Student: The target is a GCN5-like N-acetyltransferase from Hymenobacter, possibly just one domain of it, with this sequence: MSAPAIQLVPLQLDQAAIFHRWIQDPEVVLYSLNAFQQMDSLAKVTQWLSATLADTRSLNLGVYLAETRELIGHAGISGMSTANQAGEYFILLGEKRYWGQGIATEVTRQVVARGFAELGLNRIMLTVSEPNQGGVKAYQRARFQLEGRLRQACFRNGAFHDKLVMSVLREEWRDR

The starting design is a 76-residue minibinder: SLKDKFKLKSINGKPPTEAQQEDLKEALEIILEHVKAENGDSDDDISDSTYRKFMKELKAIAKFVKEEGYEIVEVD

Backbone model:
Amino acid sequence: MSAPAIQLVPLQLDQAAIFHRWIQDPEVVLYSLNAFQQMDSLAKVTQWLSATLADTRSLNLGVYLAETRELIGHAGISGMSTANQAGEYFILLGEKRYWGQGIATEVTRQVVARGFAELGLNRIMLTVSEPNQGGVKAYQRARFQLEGRLRQACFRNGAFHDKLVMSVLREEWRDR
Amino acid sequence: SLKDKFKLKSINGKPPTEAQQEDLKEALEIILEHVKAENGDSDDDISDSTYRKFMKELKAIAKFVKEEGYEIVEVD
């Protein structure tokens, strides 16, 4: 079964309430950035979204179902360096009913393609907690390759875990 | 202030706590400051453009958060 069609378009500030609901769900944020786990109020989420929309050094897009226009997550590239032509990929799918349908892989492919074609990037990297094997597999399907390991770089579920460093290069993307 | 003209009436049919009221007020202030920055306003004397854009955002927020169980009303 193919993934549902998605559309990547900018977020809007009034969507802070949706992000607030997603972030309060422990399954949604299990392997997310620590910053999201500390956003326990509508005001904190609103501040994050306001700053994100104003940040000209990042790409942050809403993930919408194309047919219904429902917002189901966000994805993008942050920390972009003009000098190094590089950035860091991120994704969160906040609507759990759409997990396991290949959406994360398809979104990753579209964002990476935009990063190389439109943003002048040569390298896109990410980090992923090793226990998040679903994420690791989705990134591998989107042609990310393991390049390193950050020893005990995250603390989740009462234990320290490694973070994997994965990346994809523009030259590799052309042969997709 | 425009942020003080609105409050939560309820969340999921229940009265909001004082902390939830303060959370809303802080969120509305952040939205107002965001709109002011987009329009180039820099003081308490906001332009008609900023006022209209804030009211448009507030109406969209009120509709949207109602679907999430929040009920926002104007304070007399």

Where do they meet?

Tutor: Every structure and binding effect here comes from computation, not experiment. The binder's first helix lies against target Ser41, Leu42, Ala43, Thr46, Gln47, Ser50, Leu53 and Leu13. Binder Asp23 and His34 form hydrogen bonds at either end, with Ala27, Ile30 and Ile31 packed between. The second helix meets target Asp14, Ala17, Ile18 and Arg21. Each step is compared with the parent, the best design so far.

Student: Where does I61V land relative to the starting design?

Tutor: On par in predicted binding, so the parent stays. Valine is a carbon shorter than isoleucine, but still reaches target Asp14 from the second helix. Elsewhere, binder Ile31 loses touch with target Thr46.

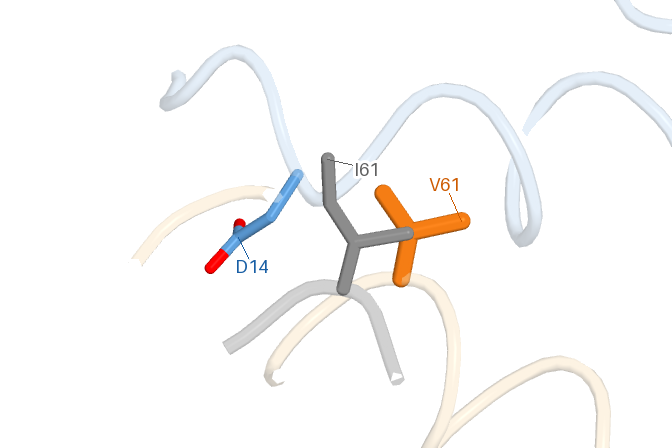
I61V beside target Asp14, with the old side chain gray, the new one orange and target residues blue. Only one of the repeated predictions is pictured each time, with dashes for its possible hydrogen bonds; the text follows the consensus of the predictions, so the two can differ.

Student: Suppose someone swaps in H34N. Is that an upgrade?

Tutor: No, a predicted downgrade. Binder His34 rests against target Leu13, Ser50 and Leu53 and hydrogen-bonds to Ser50, whereas the variant cannot be placed reliably. Asparagine can also form hydrogen bonds, but it may lack the reach and packing surface of the ring.

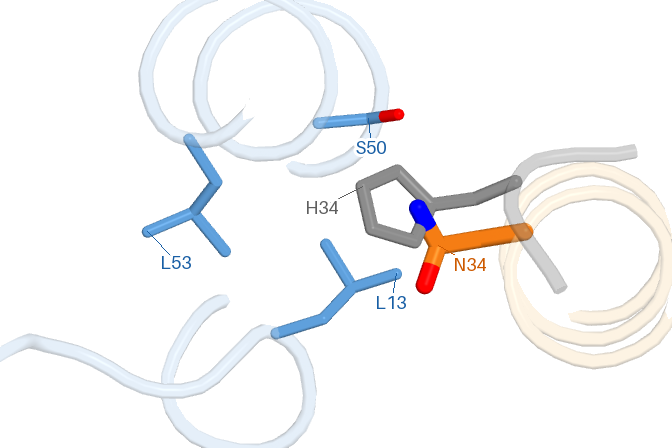
H34N with target Leu13, Ser50 and Leu53.

Student: How would you characterise the outcome of E26R?

Tutor: Improved binding is predicted, and this becomes the parent. On the first helix, Glu26 lies against target Ala43, which arginine only grazes. Meanwhile binder Glu57 gains contact with target Leu13 and Asp14, including a hydrogen bond to the Asp14 backbone. Binder Ile61 leaves Asp14, and binder Glu68 loses its salt bridge to target Arg21. The benefit may come from this resettling, since the arginine's own contact doesn't explain it.

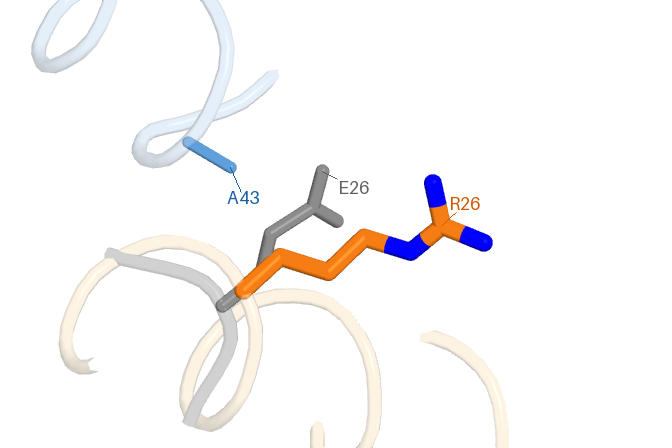
E26R beside target Ala43.

Student: Quick check on I30Y: gain, loss or wash?

Tutor: A computed loss. Binder Ile30 spans target Ala43, Thr46 and Gln47. Tyrosine keeps Ala43 and Gln47 and adds a hydrogen bond to the latter, but gives up Thr46. A compact, branched side chain probably fits this surface better than a long, flat ring, even one offering a hydrogen bond.

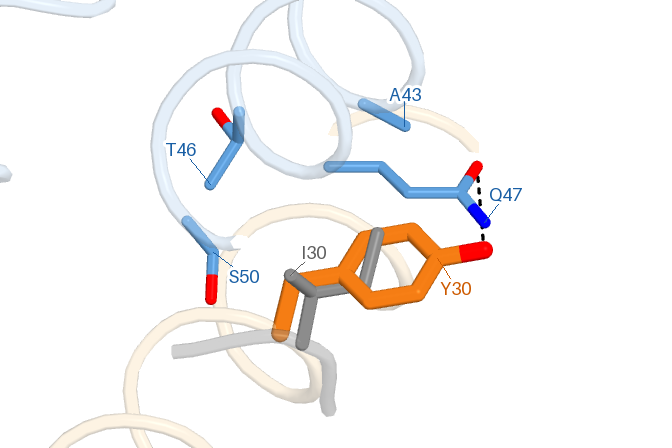
I30Y with target Ala43, Thr46, Gln47 and Ser50.

Student: What is the prediction for F64T and complex formation?

Tutor: It is predicted to be favoured, and the change is carried forward. In the parent, Phe64 on the second helix touches target Ala17 and His20. Threonine instead meets Asp14 and Ile18, and hydrogen-bonds to Asp14. Binder Ile61 regains Asp14 as Glu57 stops packing there, and binder Val65 and Glu68 reach target Ala17. The smaller side chain may let the helix settle while giving the aspartate a polar partner.

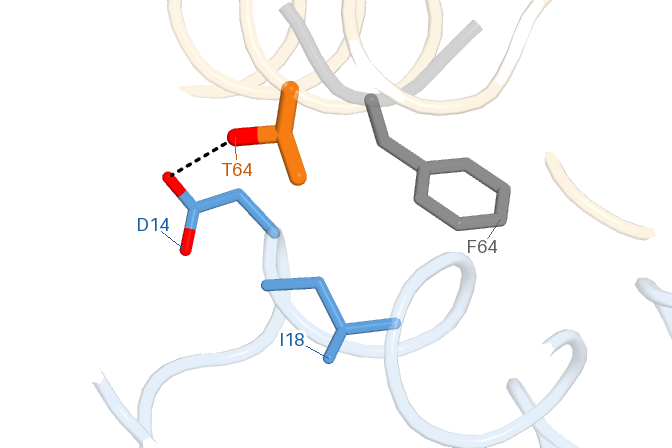
F64T with target Asp14 and Ile18, the old binder laid onto the new pose.

Student: Where does I31A land relative to this parent?

Tutor: Far below it in predicted binding. Binder Ile31 bridges target Leu13 and Thr46, which belong to different stretches of the site. With alanine, no dependable binding arrangement emerges. A methyl group is presumably too small to fill that space.

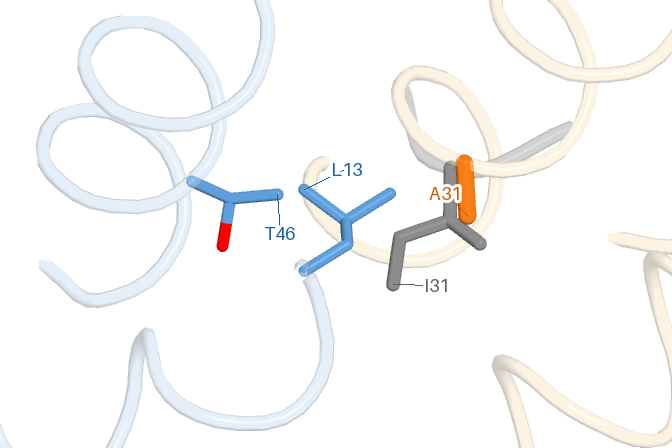
I31A with target Leu13 and Thr46, the variant laid onto the earlier design's pose.

Student: Would I30A be an upgrade?

Tutor: No, it is modelled as a downgrade. Alanine keeps target Thr46 and Gln47 but no longer reaches Ala43. Binder Ile31 also loses Thr46, and binder Tyr70 loses its hydrogen bond to target His20. Isoleucine's bulk seems to help seat more than its own patch.

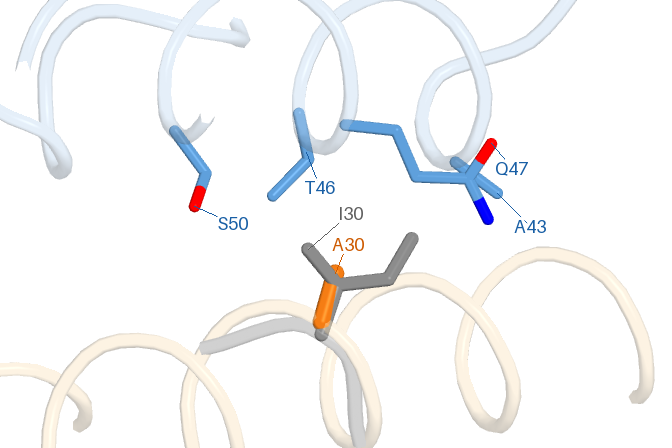
I30A with target Ala43, Thr46, Gln47 and Ser50.

Student: Characterise the binding outcome of Y70L.

Tutor: Severely impaired, by the prediction. Binder Tyr70 reaches from the second strand to hydrogen-bond with target His20. Leucine, shorter and without a hydroxyl, makes no lasting contact. Binder Glu68 also loses target Ala17, and binder Glu57 now sits near the like charge of target Asp14. The tyrosine probably steadies this edge of the interface.

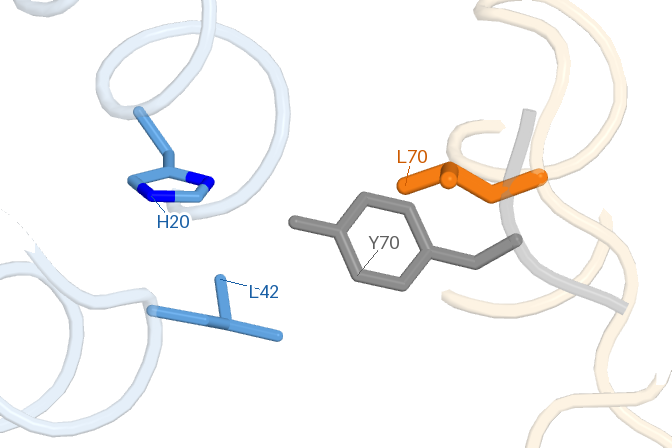
Y70L with target His20 and Leu42.

Student: And A60V: gain, loss or wash?

Tutor: A large predicted loss. Both alanine and valine touch target Asp14 from the second helix, but the neighbours rearrange. Target Ala17 trades binder Val65 and Glu68 for Thr64, and the salt bridge to target Arg21 passes from binder Glu68 to Glu67. Valine's extra bulk may nudge the helix, and it also suits helices less well than alanine.

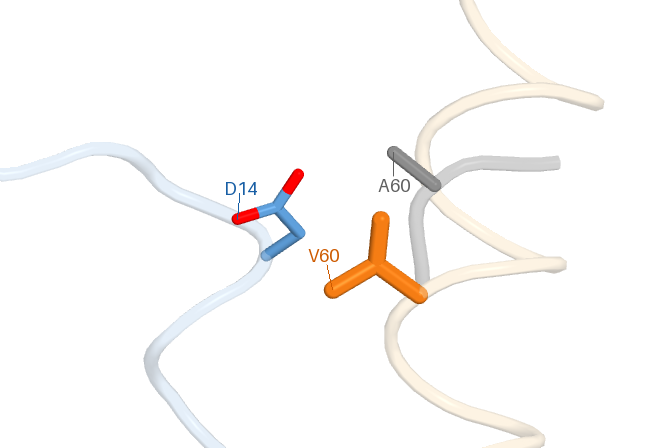
A60V beside target Asp14.

Student: Predict the effect of E68Y on complex formation.

Tutor: It is predicted to be strongly disfavoured. In the parent, Glu68 on the second helix lies against target Ala17, Ile18 and Arg21, forming a salt bridge with the arginine. Tyrosine only brushes target His20, Arg21 and Gln24, and binder Ile61, Thr64 and Val65 each lose a contact. A bulky neutral ring likely sacrifices both charge pairing and fit.

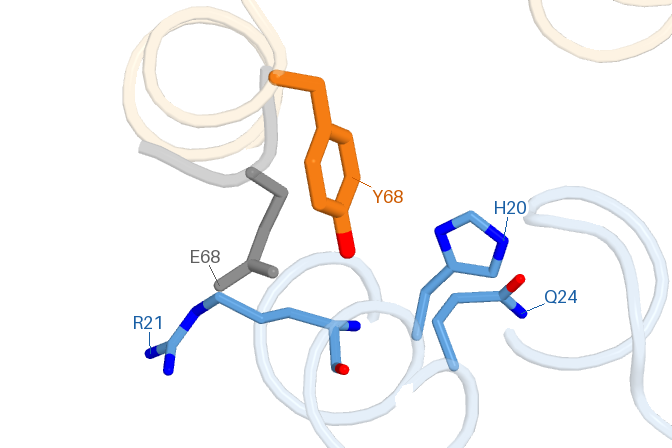
E68Y with target His20, Arg21 and Gln24, the old binder laid onto the new pose.

Student: Where does E68K land against the parent?

Tutor: Far below it in the predictions. The variant has no trustworthy placement, so its contacts are unknown. A reasonable inference is that putting a positive charge beside target Arg21 turns the glutamate's attraction into repulsion.

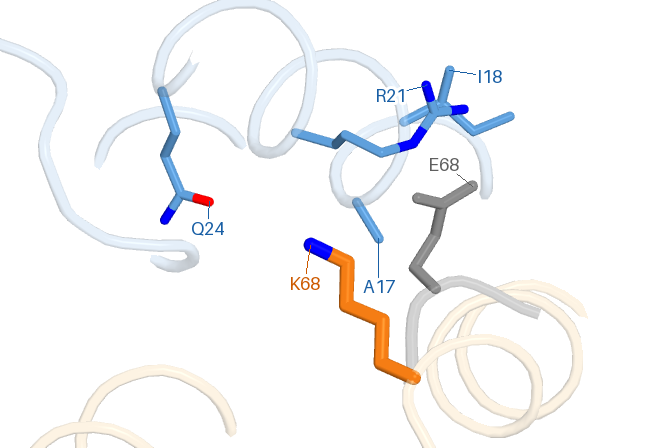
E68K with target Ala17, Ile18, Arg21 and Gln24, the variant laid onto the earlier design's pose.

Student: Suppose the change is I30Q. An upgrade?

Tutor: No, a steep predicted downgrade. Glutamine keeps target Thr46 and Gln47 but loses Ala43. Like tyrosine and alanine, it covers only part of isoleucine's footprint. The contacts don't explain why it costs so much, though partly burying a polar amide could contribute.

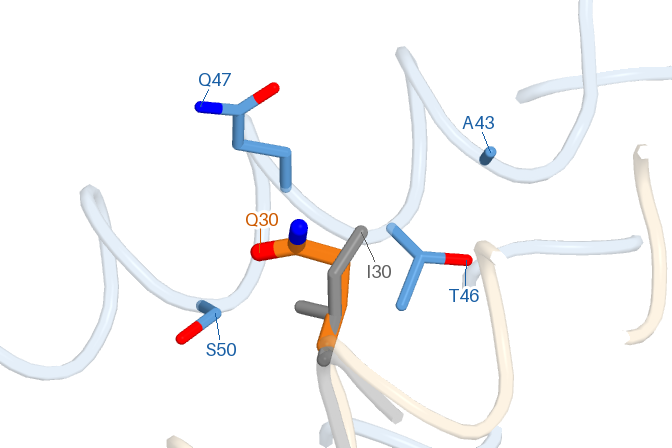
I30Q with target Ala43, Thr46, Gln47 and Ser50.

Student: How would you characterise E68I together with Y70L?

Tutor: Binding is expected to be impaired, so the parent stands. Neither new side chain holds a steady contact, and both the salt bridge to target Arg21 and the hydrogen bond to target His20 disappear. This edge seems to need polar partners. The drop is milder than with Y70L alone, for reasons the contacts leave unclear.

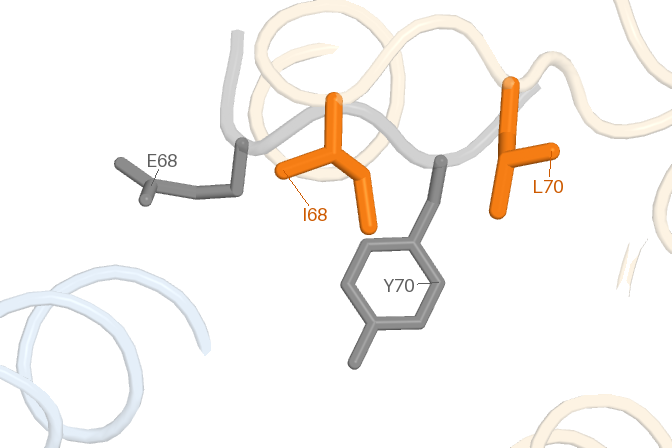
E68I and Y70L, the old binder laid onto the new pose, with no target residue close enough to draw.

Student: Quick check on I61V in the current parent: gain, loss or wash?

Tutor: A predicted gain, and it is kept. Either side chain touches target Asp14, and the only new feature is binder Glu57 approaching that like charge, which doesn't explain a benefit. The same change is neutral in the starting design, so its value apparently depends on the background, which now includes Arg26 and Thr64.

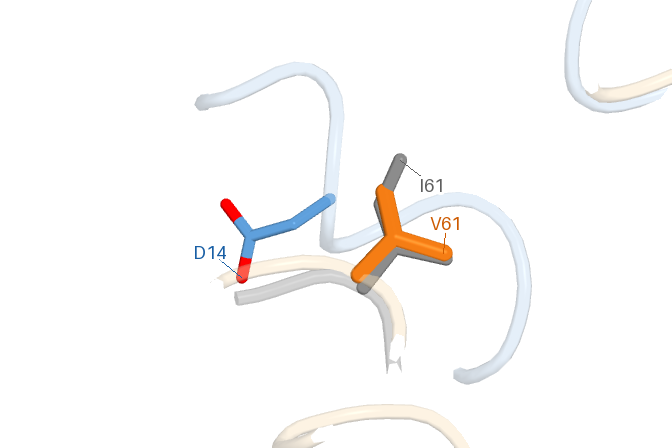
I61V beside target Asp14.

Student: What do K14E and E57T together do to complex formation?

Tutor: They are predicted to favour it, and both join the parent. Binder position 14 is in a loop, with no stable target contact before or after. Binder Glu57 touches target Leu13 and hydrogen-bonds to the Asp14 backbone, but brings negative charges together; neutral threonine simply rests against Asp14. Binder Thr64 leaves Asp14 and gains Ala17, while binder Glu67 pairs with target Arg21 and Glu68 hydrogen-bonds to target His20. Relief of repulsion is plausible, but neither change can be credited alone.

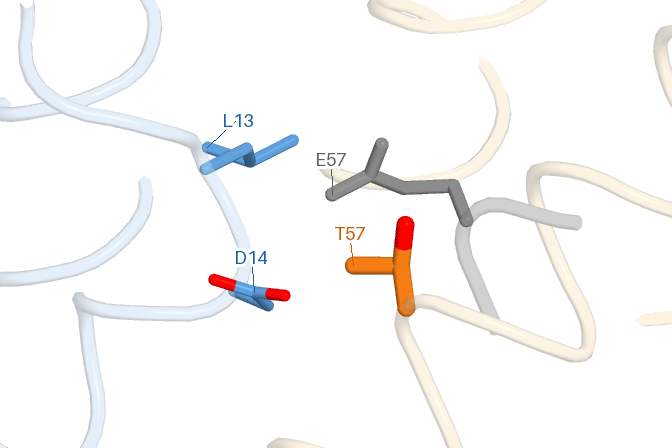
E57T with target Leu13 and Asp14.

Student: Where does the variant with E29Q and E68D land?

Tutor: Above the parent in computed binding, so it takes over. Position 29, on the first helix, has no persistent target contact either way. Binder Glu68 touches target Arg21 and hydrogen-bonds to His20; the shorter aspartate gives up that bond and forms a salt bridge with Arg21. The backbone of binder Thr64 also gains a hydrogen bond to that arginine. Better engagement of Arg21 may be the reason, though the changes aren't separated.

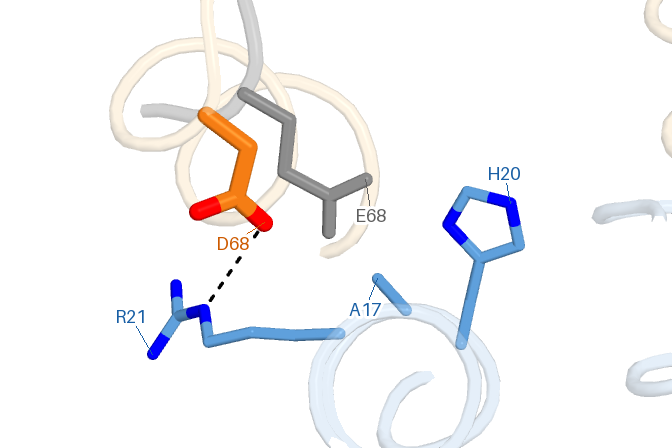
E68D with target Ala17, His20 and Arg21.

Student: Would swapping in V65L be an upgrade?

Tutor: No, more of a wash in the predictions, and the parent stays. From the second helix, Val65 only skims target Ala17, while leucine sits against it. Binder Asp23 gains target Leu42 and binder Thr57 gains target Leu13, but the Thr64 backbone bond to Arg21 goes. These effects may cancel.

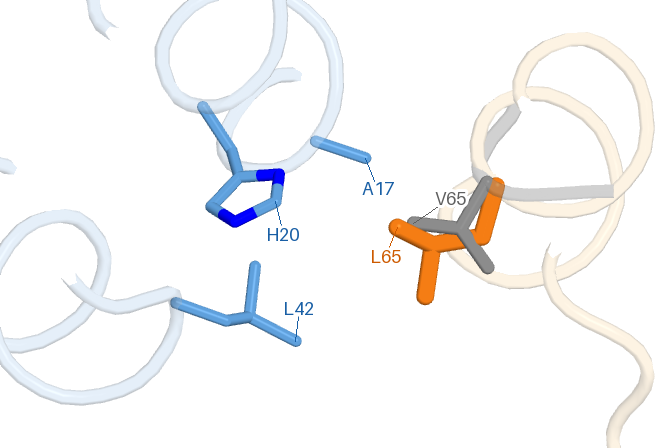
V65L with target Ala17, His20 and Leu42.

Student: Characterise the outcome of D23S with H34Q.

Tutor: Greatly impaired binding is predicted, with no reliable placement on the target. In the parent, binder Asp23 hydrogen-bonds to target Ser41 and the backbone of Leu42 and Ala43. That is the start of a helix, where exposed backbone amides suit a carboxylate. Binder His34 holds the other end of the patch at target Ser50. Both anchors are probably disturbed, but their shares of the loss are unknown.

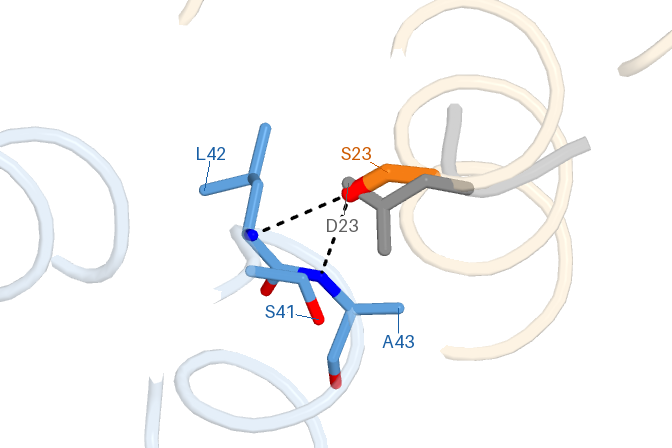
D23S with target Ser41, Leu42 and Ala43.

Student: Which design comes out best overall?

Tutor: The one carrying K14E, E26R, E29Q, E57T, I61V, F64T and E68D. Its predicted binding is far better than the starting design's, and its interface is modelled with confidence: SLKDKFKLKSINGEPPTEAQQEDLKRALQIILEHVKAENGDSDDDISDSTYRKFMKTLKAVAKTVKEDGYEIVEVD

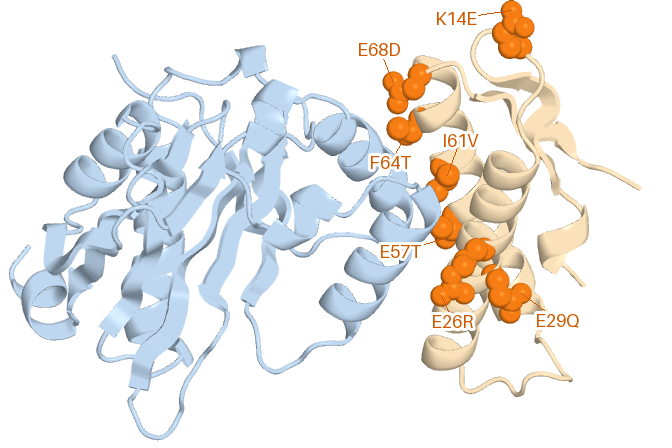
The final complex, with the target pale blue, the binder pale orange and side chains that differ from the start as orange spheres.

Student: So what does this target want from a binder?

Tutor: On the first helix, the predictions favour a nonpolar middle between polar anchors. Binder Asp23 caps the target helix at Leu42 and Ala43, and binder His34 meets target Ser50. Between them, Ala27, Ile30 and Ile31 cover the surface around target Ala43 and Thr46. Avoid shrinking either isoleucine, putting tyrosine or glutamine at 30, or replacing the anchors. Arginine is preferred to glutamate at 26.

On the second helix, they favour compact, uncharged side chains around target Asp14, Ala17 and Ile18: alanine at 60, threonine at 64 and, depending on background, valine at 61. Thr57 fits that pattern, though it arrives with another change. Added bulk is costly at 60 and buys nothing at 65.

At the far edge, they favour acidic residues facing target Arg21, here binder Glu67 and Asp68, and binder Tyr70 against target His20. Avoid a positive or bulky neutral side chain at 68, and keep the tyrosine at 70.